The target is a SUI1 domain-containing protein from an unclassified Elusimicrobiota bacterium, and the sequence shown may be just one domain of it.

Target sequence: MVDTKDPDGGTHGTPRQPQPVRLAFQRGARGSGVTRLEGLVMHPTHKDLMLGKLKKQLGCGGALKNGTFEFQGDHRDKLGQIMHADGYRVKRIGG

Its site combines a helical surface (Pro44, Thr45, His46, Asp48, Leu49, Met50, Lys53, Lys56) with loop residues (Thr14 to Gln17, Val41 to His43, Tyr88). The binder is a 94-residue minibinder.

Starting binder: MIFQFFTYEFSSKRKAEKMFKKVIKDFKKYGIEIEKENGGESFFAIEKDQIDYWILEDDEIYLVEVWDVKEKDRKKVKKILKKLREIIKEIKSQ

Structure prediction before any mutation:
């Protein structure tokens, strides 16, 4: 079922996957925190390549934990722009 | 039928090759059958309604995902994807 509510407003006619990817920010100690990218549907090995690509684009550290991407710092704005430009619907949650 | 194209660049040919071998190993680990081609420089991963074509070329990895592929169309889609690889090789050789 395709989600008709599109938070990015610029979705091309055929997104790369029907469900939006989800962005969240988990606040940490001393003003730090982690940006989470959830719901990206792809083979785990494909996720490894995507992690490397996204780390370069964001200029920060990152990891895959249980199929969820984590990036050091608050990168929700830029990560959202990157995923939208890559053809994904994007939804911000928890934050 | 939906075609999606991804390109992954590496700082060296050796790093791209290492990652490509890891990709093959992981598909086998997950029990997904693959069809290797061109001396292992490309391969298909085929599932019920999806064909992935993975291509190693110099310091890059290309991935073409084709979704909503009917079983009767698999051979045609593979033939088209093989032509795409040849085009990529031609461009990169210049």
């Amino acid at each position: 079922m395709v989600d008709t509510k599109d938070p990015d407003g610029g979705t091309h006619g055929t997104p790369r996957q029907p469900q939006p990817v989800r962005l969240a920010f988990q606040r940490g100690a001393r003003g730090s925190g982690v940006t989470r990218l959830e719901g990206l549907v792809m083979h785990p090995t494909h996720k490894d390549l995507m992690l490397g690509k996204l780390k370069k684009q964001l200029g920060c550290g990152g990891a895959l934990k249980n199929g969820t991407f984590e990036f050091q710092g608050d990168h929700r704005d830029k990560l959202g722009q990157i995923m939208h430009a890559d053809g994904y619907r994007v939804k911000r949650i928890g934050g | 039928m939906i075609f999606q194209f991804f390109t992954y660049e590496f700082s060296s040919k050796r790093k791209a090759e290492k990652m490509f071998k890891k990709v093959i190993k992981d598909f086998k680990k997950y029990g997904i059958e693959i069809e290797k081609e061109n001396g292992g420089e490309s391969f298909f991963a085929i599932e019920k309604d999806q064909i992935d074509y993975w291509i190693l070329e110099d310091d890059e990895i290309y991935l073409v995902e084709v979704w909503d592929v009917k079983e009767k169309d698999r051979k045609k889609v593979k033939k088209i994807l093989k032509k795409l690889r040849e085009i990529i090789k031609e461009i990169k050789s210049q």

Every structure and outcome here comes from computer prediction, and none from experiment. Each step mutates the parent sequence, the best design so far, and is compared with it.

## Positions 2, 19, 26 and 65

What do I2L, M19Y, D26Q and E65Q do together? The variant ranks worse. In the parent sequence, binder Met19 rests on target Leu49, Asp26 lies near the like-charged Asp48, and Glu65 hydrogen-bonds to His46, while Ile2 has no lasting contact. The variant cannot be placed reliably, and no single mutation can be blamed.

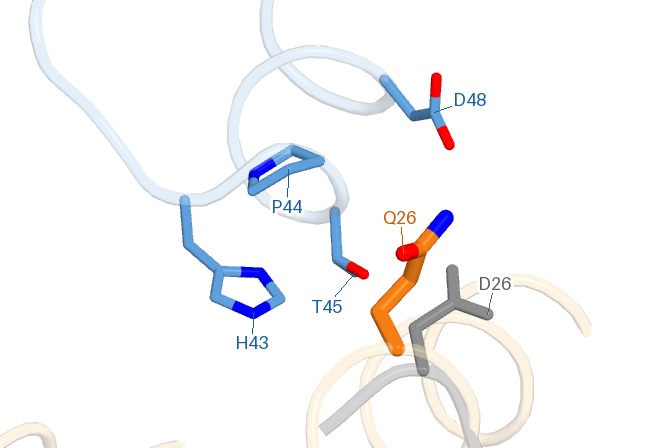
D26Q by target His43, Pro44, Thr45 and Asp48, overlaid on the parent pose, with the old side chain gray, the new orange and target residues blue. Throughout, dashed lines are the polar contacts of just the one model drawn; the discussion ignores those that don't recur across predictions.

## Position 6

How does F6M, in the first strand, fare? The predicted effect is negative. Binder Phe6 lies against target Arg16 and His46, whereas the methionine variant's placement is uncertain. A flat ring probably suits those planar groups better than a flexible chain.

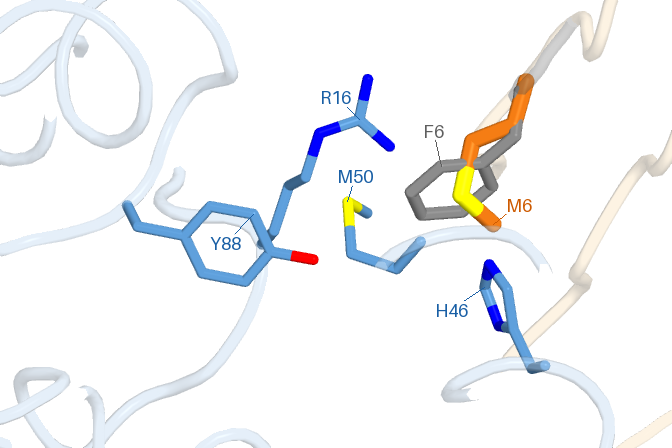
F6M overlaid on the parent pose, with target Arg16, His46, Met50 and Tyr88.

## Positions 19, 23, 30 and 63

What about M19K, V23F, Y30H and L63M? They bring a predicted loss. The original binder residues cover target Leu49, Thr45, His43 with Pro44, and His46, respectively. No dependable pose emerges once that nonpolar surface is reshaped, and the individual effects cannot be separated.

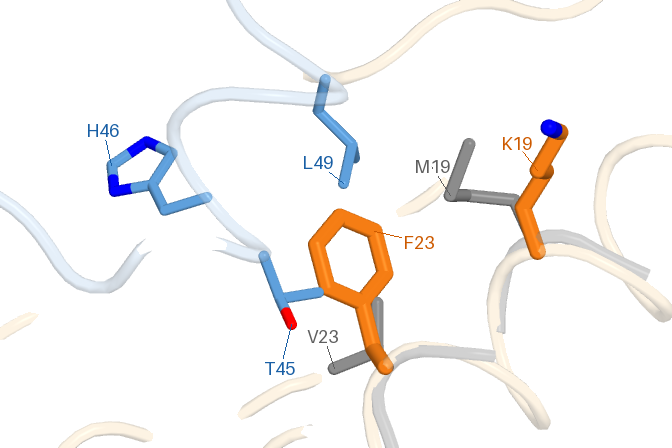
V23F and M19K overlaid on the parent pose, with target Thr45, His46 and Leu49.

## Position 10

Where does F10E, in a binder loop, rank? It ranks worse, with no clear binding mode. Phe10 only grazes target Leu49, so contacts explain little; the ring may support the binder's own fold.

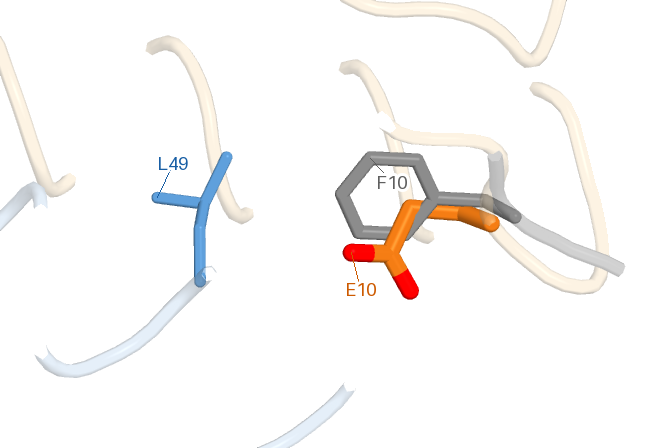
F10E overlaid on the parent pose, with target Leu49.

## Positions 5, 23, 27 and 30

What follows from F5Y, V23F, F27R and Y30A? The predicted effect is negative, and the pose is unresolved. Binder Phe5 bonds to target Arg16 through its backbone, Val23 touches Thr45, and Phe27 and Tyr30 lie against His43. Losing both of those rings may matter, though this step cannot isolate that.

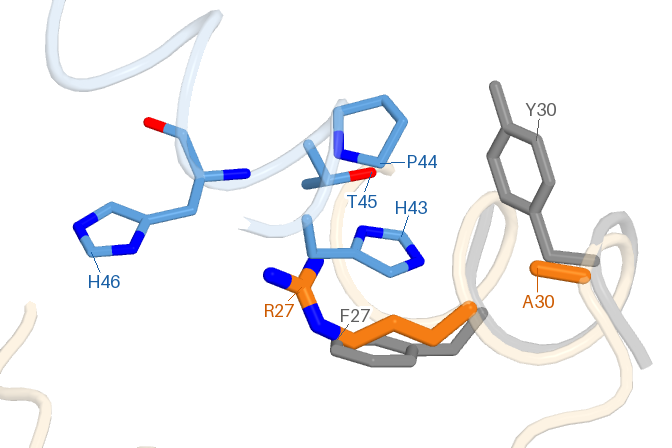
Y30A and F27R overlaid on the parent pose, with target His43 to His46.

## Positions 4, 22, 27 and 30

And Q4M, K22M, F27L and Y30R? The result is a predicted loss, with an uncertain complex. Binder Gln4 hydrogen-bonds to the backbone of target Arg16, and Lys22 forms a salt bridge with Asp48. Methionine's side chain can do neither job, and the rings beside His43 also go, so several causes are possible.

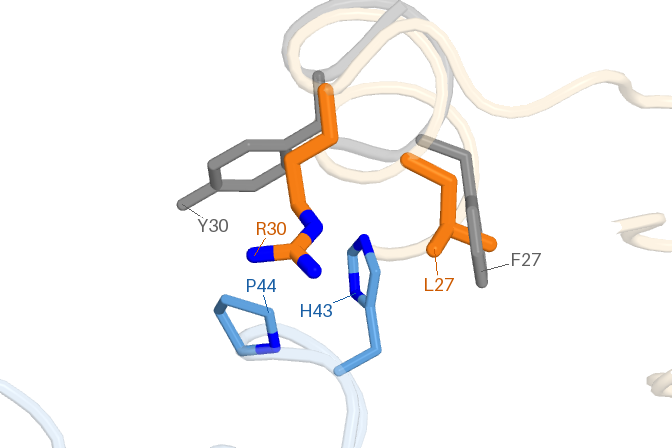
Y30R and F27L overlaid on the parent pose, with target His43 and Pro44.

## Position 8

What does Y8I do to the ranking? It ranks worse. From the first strand, binder Tyr8 hydrogen-bonds to target His46 and lies across His46, Leu49 and Lys53. Isoleucine lacks both the hydroxyl and the reach, which may be why no convincing pose remains.

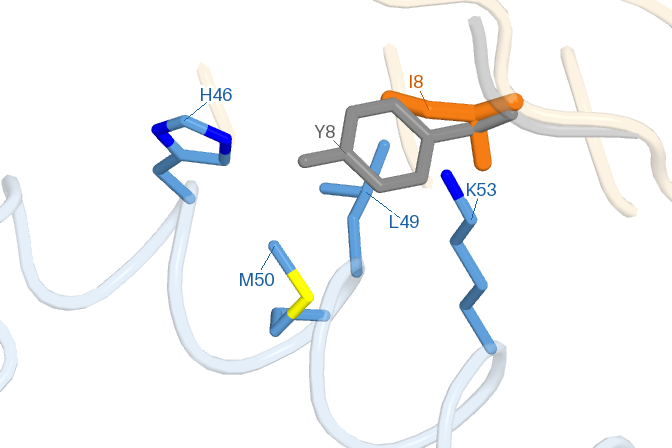
Y8I overlaid on the parent pose, with target His46, Leu49, Met50 and Lys53.

## Position 23

How does V23E, in the first helix, compare? Its predicted effect is negative. Binder Val23 sits against target Thr45, while the glutamate variant finds no reliable placement. Burying a charge there, close to the acidic Asp48, is probably costly.

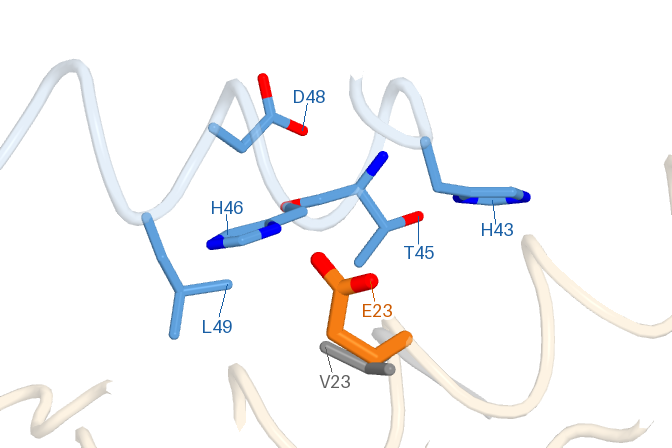
V23E overlaid on the parent pose, with target His43, Thr45, His46, Asp48 and Leu49.

## Position 26

What happens with D26K, along the same helix? It gives a predicted gain and joins the parent sequence. Binder Asp26 touches target Thr45 but puts a negative charge near Asp48. Lysine keeps the Thr45 contact and forms a salt bridge with Asp48, so turning repulsion into attraction is the likely cause.

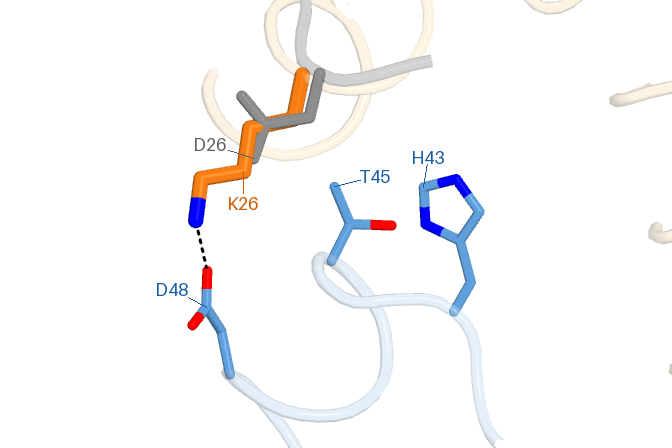
D26K with target His43, Thr45 and Asp48.

## Position 65

What is the effect of E65H, in the fifth strand? It is a large predicted loss. Binder Glu65 hydrogen-bonds to target His46, and with histidine the pose becomes doubtful. The bulkier ring may be unable to take the carboxylate's place.

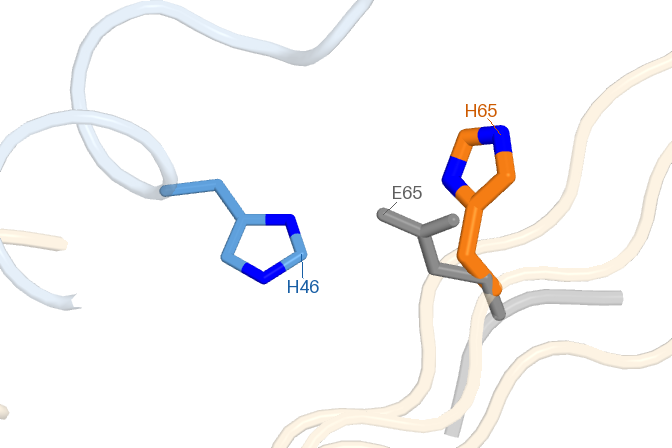
E65H with target His46.

## Position 19

Where does M19W land? It ranks far worse. Binder Met19 reaches from the first helix to target Leu49, but the tryptophan variant has no trustworthy placement. Both residues are hydrophobic, so the rigid indole's size is the likelier problem.

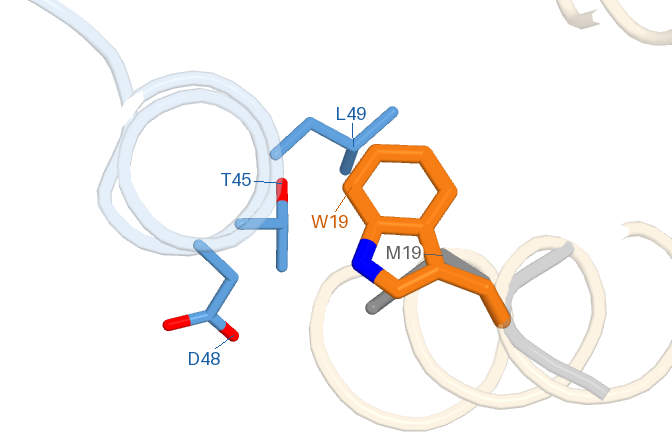
M19W overlaid on the parent pose, with target Thr45, Asp48 and Leu49.

## Position 47

How does E47T, in the third strand, turn out? The predicted effect is negative, leaving the binding mode unclear. Binder Glu47 only brushes target His43, too little to explain the result.

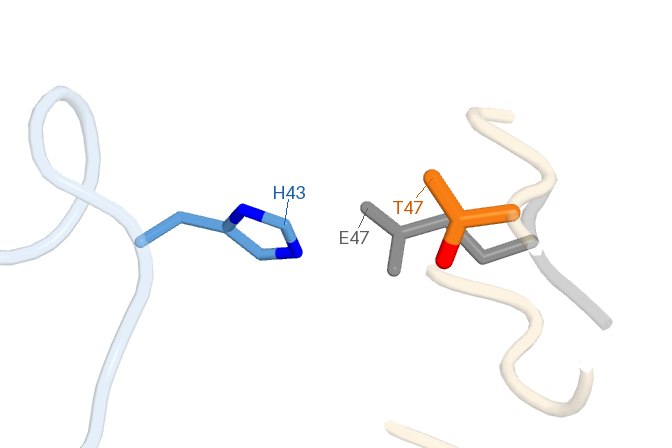
E47T with target His43.

## Position 63

What does L63Y bring? It brings a predicted loss. Binder Leu63, in the fifth strand, presses on target His46. The tyrosine variant lacks a settled pose, perhaps because its larger, polar-tipped ring crowds that histidine.

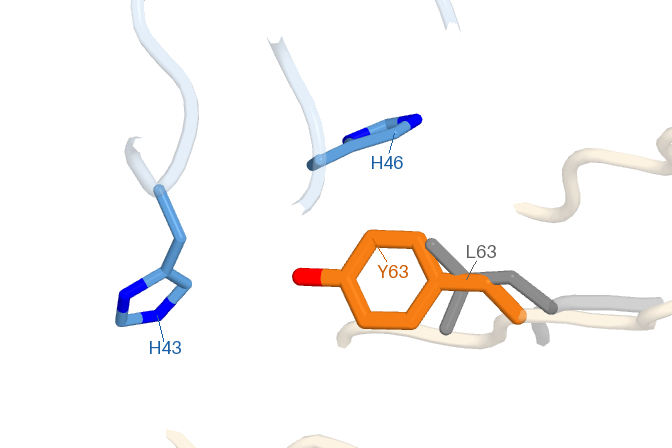
L63Y with target His43 and His46.

## Position 4

What comes of Q4N, in the first strand? It ranks far better and is carried forward. Binder Asn4, like Gln4, rests on target Arg16 and hydrogen-bonds to its backbone, although a further bond to that arginine disappears.

Elsewhere, binder Phe6 gains target Met42, Asp52 bonds to His43, and Trp67 meets Gln17, while Glu9 loses its backbone bond to Lys56 and Tyr30 leaves His43. The shorter amide may let the binder settle closer to the target's loops.

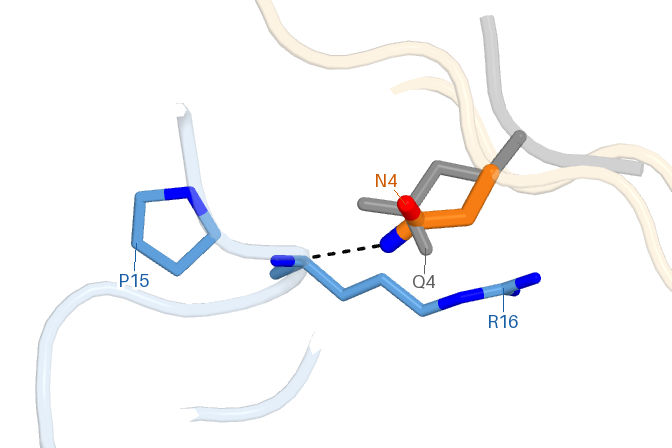
Q4N with target Pro15 and Arg16.

## Position 63 again

How does L63A compare? The predicted effect is strongly negative, and the complex cannot be modelled with confidence. Alanine probably leaves a gap where binder Leu63 meets target His46. Together with the tyrosine result, this suggests a space suited to a mid-sized side chain.

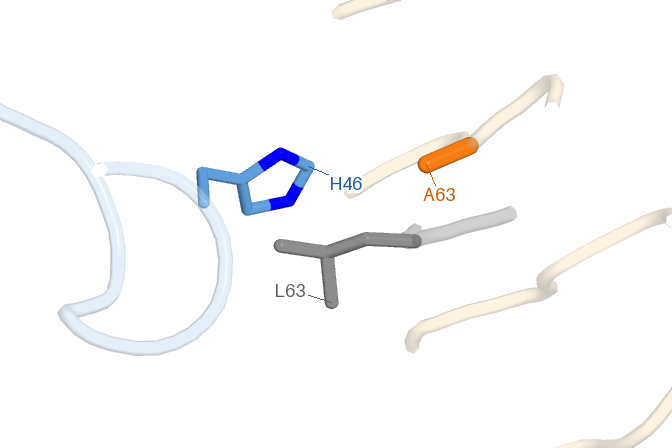
L63A with target His46.

## Position 19 again

What about M19Q? It ranks worse. Binder Gln19 still touches target Leu49, but a polar amide is presumably a poorer partner for leucine than methionine is. Alongside tryptophan, this suggests that both size and nonpolar character count.

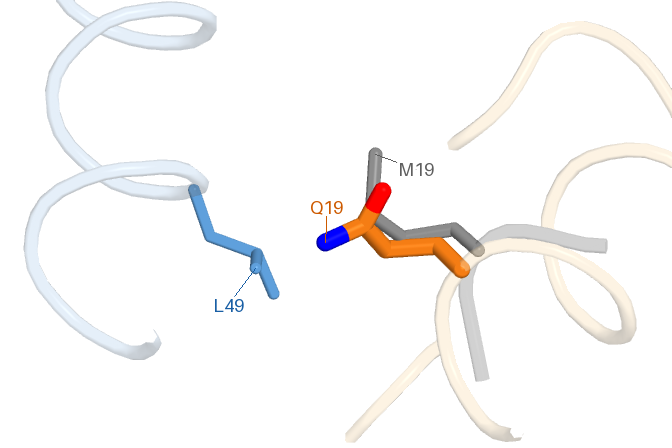
M19Q with target Leu49.

## Position 52

How does D52S, in the fourth strand, fare? The outcome is a predicted loss. Binder Asp52 hydrogen-bonds to target His43, whereas serine, probably too short, makes no lasting contact. Binder Trp67 also loses touch with target Gln17 and Val41.

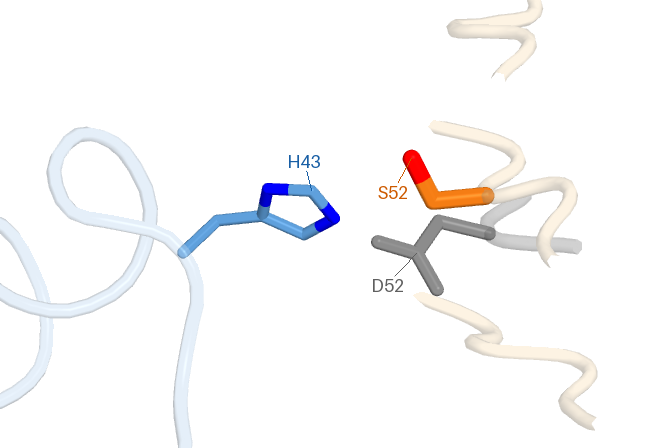
D52S with target His43.

## Position 47 again

What does E47L do? It produces a large predicted loss. Binder Glu47 now rests against target His43, and so does leucine, while binder Tyr8 loses its contact with target Met50. These changes hardly explain the size of the drop. Both threonine and leucine remove a negative charge, which may be valuable near His43.

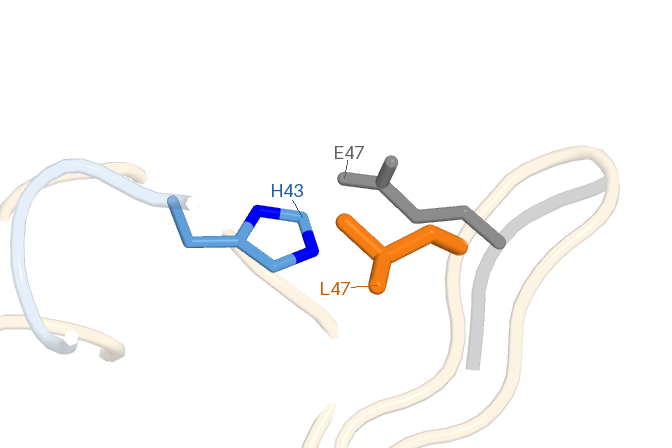
E47L with target His43.

## Positions 5, 32, 36 and 67

What do F5L, I32S, K36E and W67K do together? The predicted effect is positive, and all are kept. Binder Leu5 retains the backbone bond to target Arg16. In a loop, Ser32 hydrogen-bonds to His43, which Ile32 only skims. Lys67 trades tryptophan's packing on Gln17 and Val41 for a hydrogen bond to the Arg16 backbone, and position 36 has no steady contact either way.

Binder Val23 regains target Thr45, and Tyr30 shifts from Thr45 to His43, while the bonds from Asp52 to His43 and Glu65 to His46 vanish. The new polar contacts may compensate, but no mutation can be credited alone.

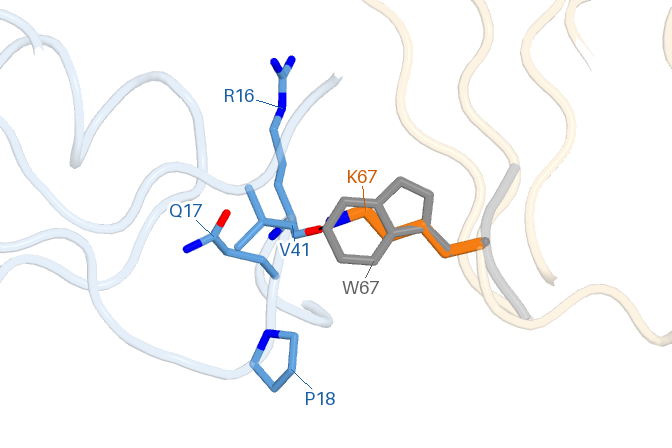
W67K with target Arg16, Gln17, Pro18 and Val41.

## The resulting design

The best design overall carries Q4N, F5L, D26K, I32S, K36E and W67K. It ranks far better than the start, and its interface is predicted with confidence.

Final binder: MIFNLFTYEFSSKRKAEKMFKKVIKKFKKYGSEIEEENGGESFFAIEKDQIDYWILEDDEIYLVEVKDVKEKDRKKVKKILKKLREIIKEIKSQ

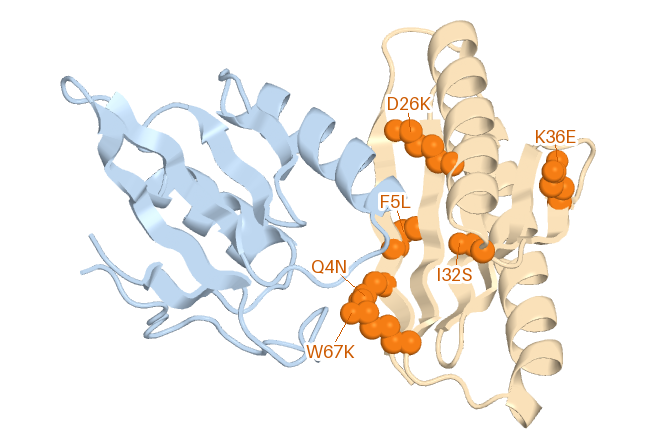
The final complex, with the target pale blue, the binder pale orange and side chains that differ from the start as orange spheres.

## What does this target want?

The predictions favor a binder strand running along target Arg16, with a short amide at binder position 4 and a backbone hydrogen bond from position 5. On the target helix, they favor aromatic rings at binder positions 6 and 8 and well-fitted nonpolar side chains: Met19 on Leu49, Val23 on Thr45 and Leu63 on His46. Binder Trp54 also covers His46 and Leu49, though it is never varied. Opposite target Asp48, lysine is preferred to aspartate at position 26.

Around target His43, the favored design keeps Phe27 and Tyr30 and adds Ser32, all changed only in groups. Binder Glu47, Asp52 and Glu65 each outrank their single replacements, even though none holds a steady target contact in the final model.

The predictions disfavor bulky or polar residues at binder position 19, much larger or smaller ones at 63, an acid at 10 or 23, and removal of the rings at 6 and 8.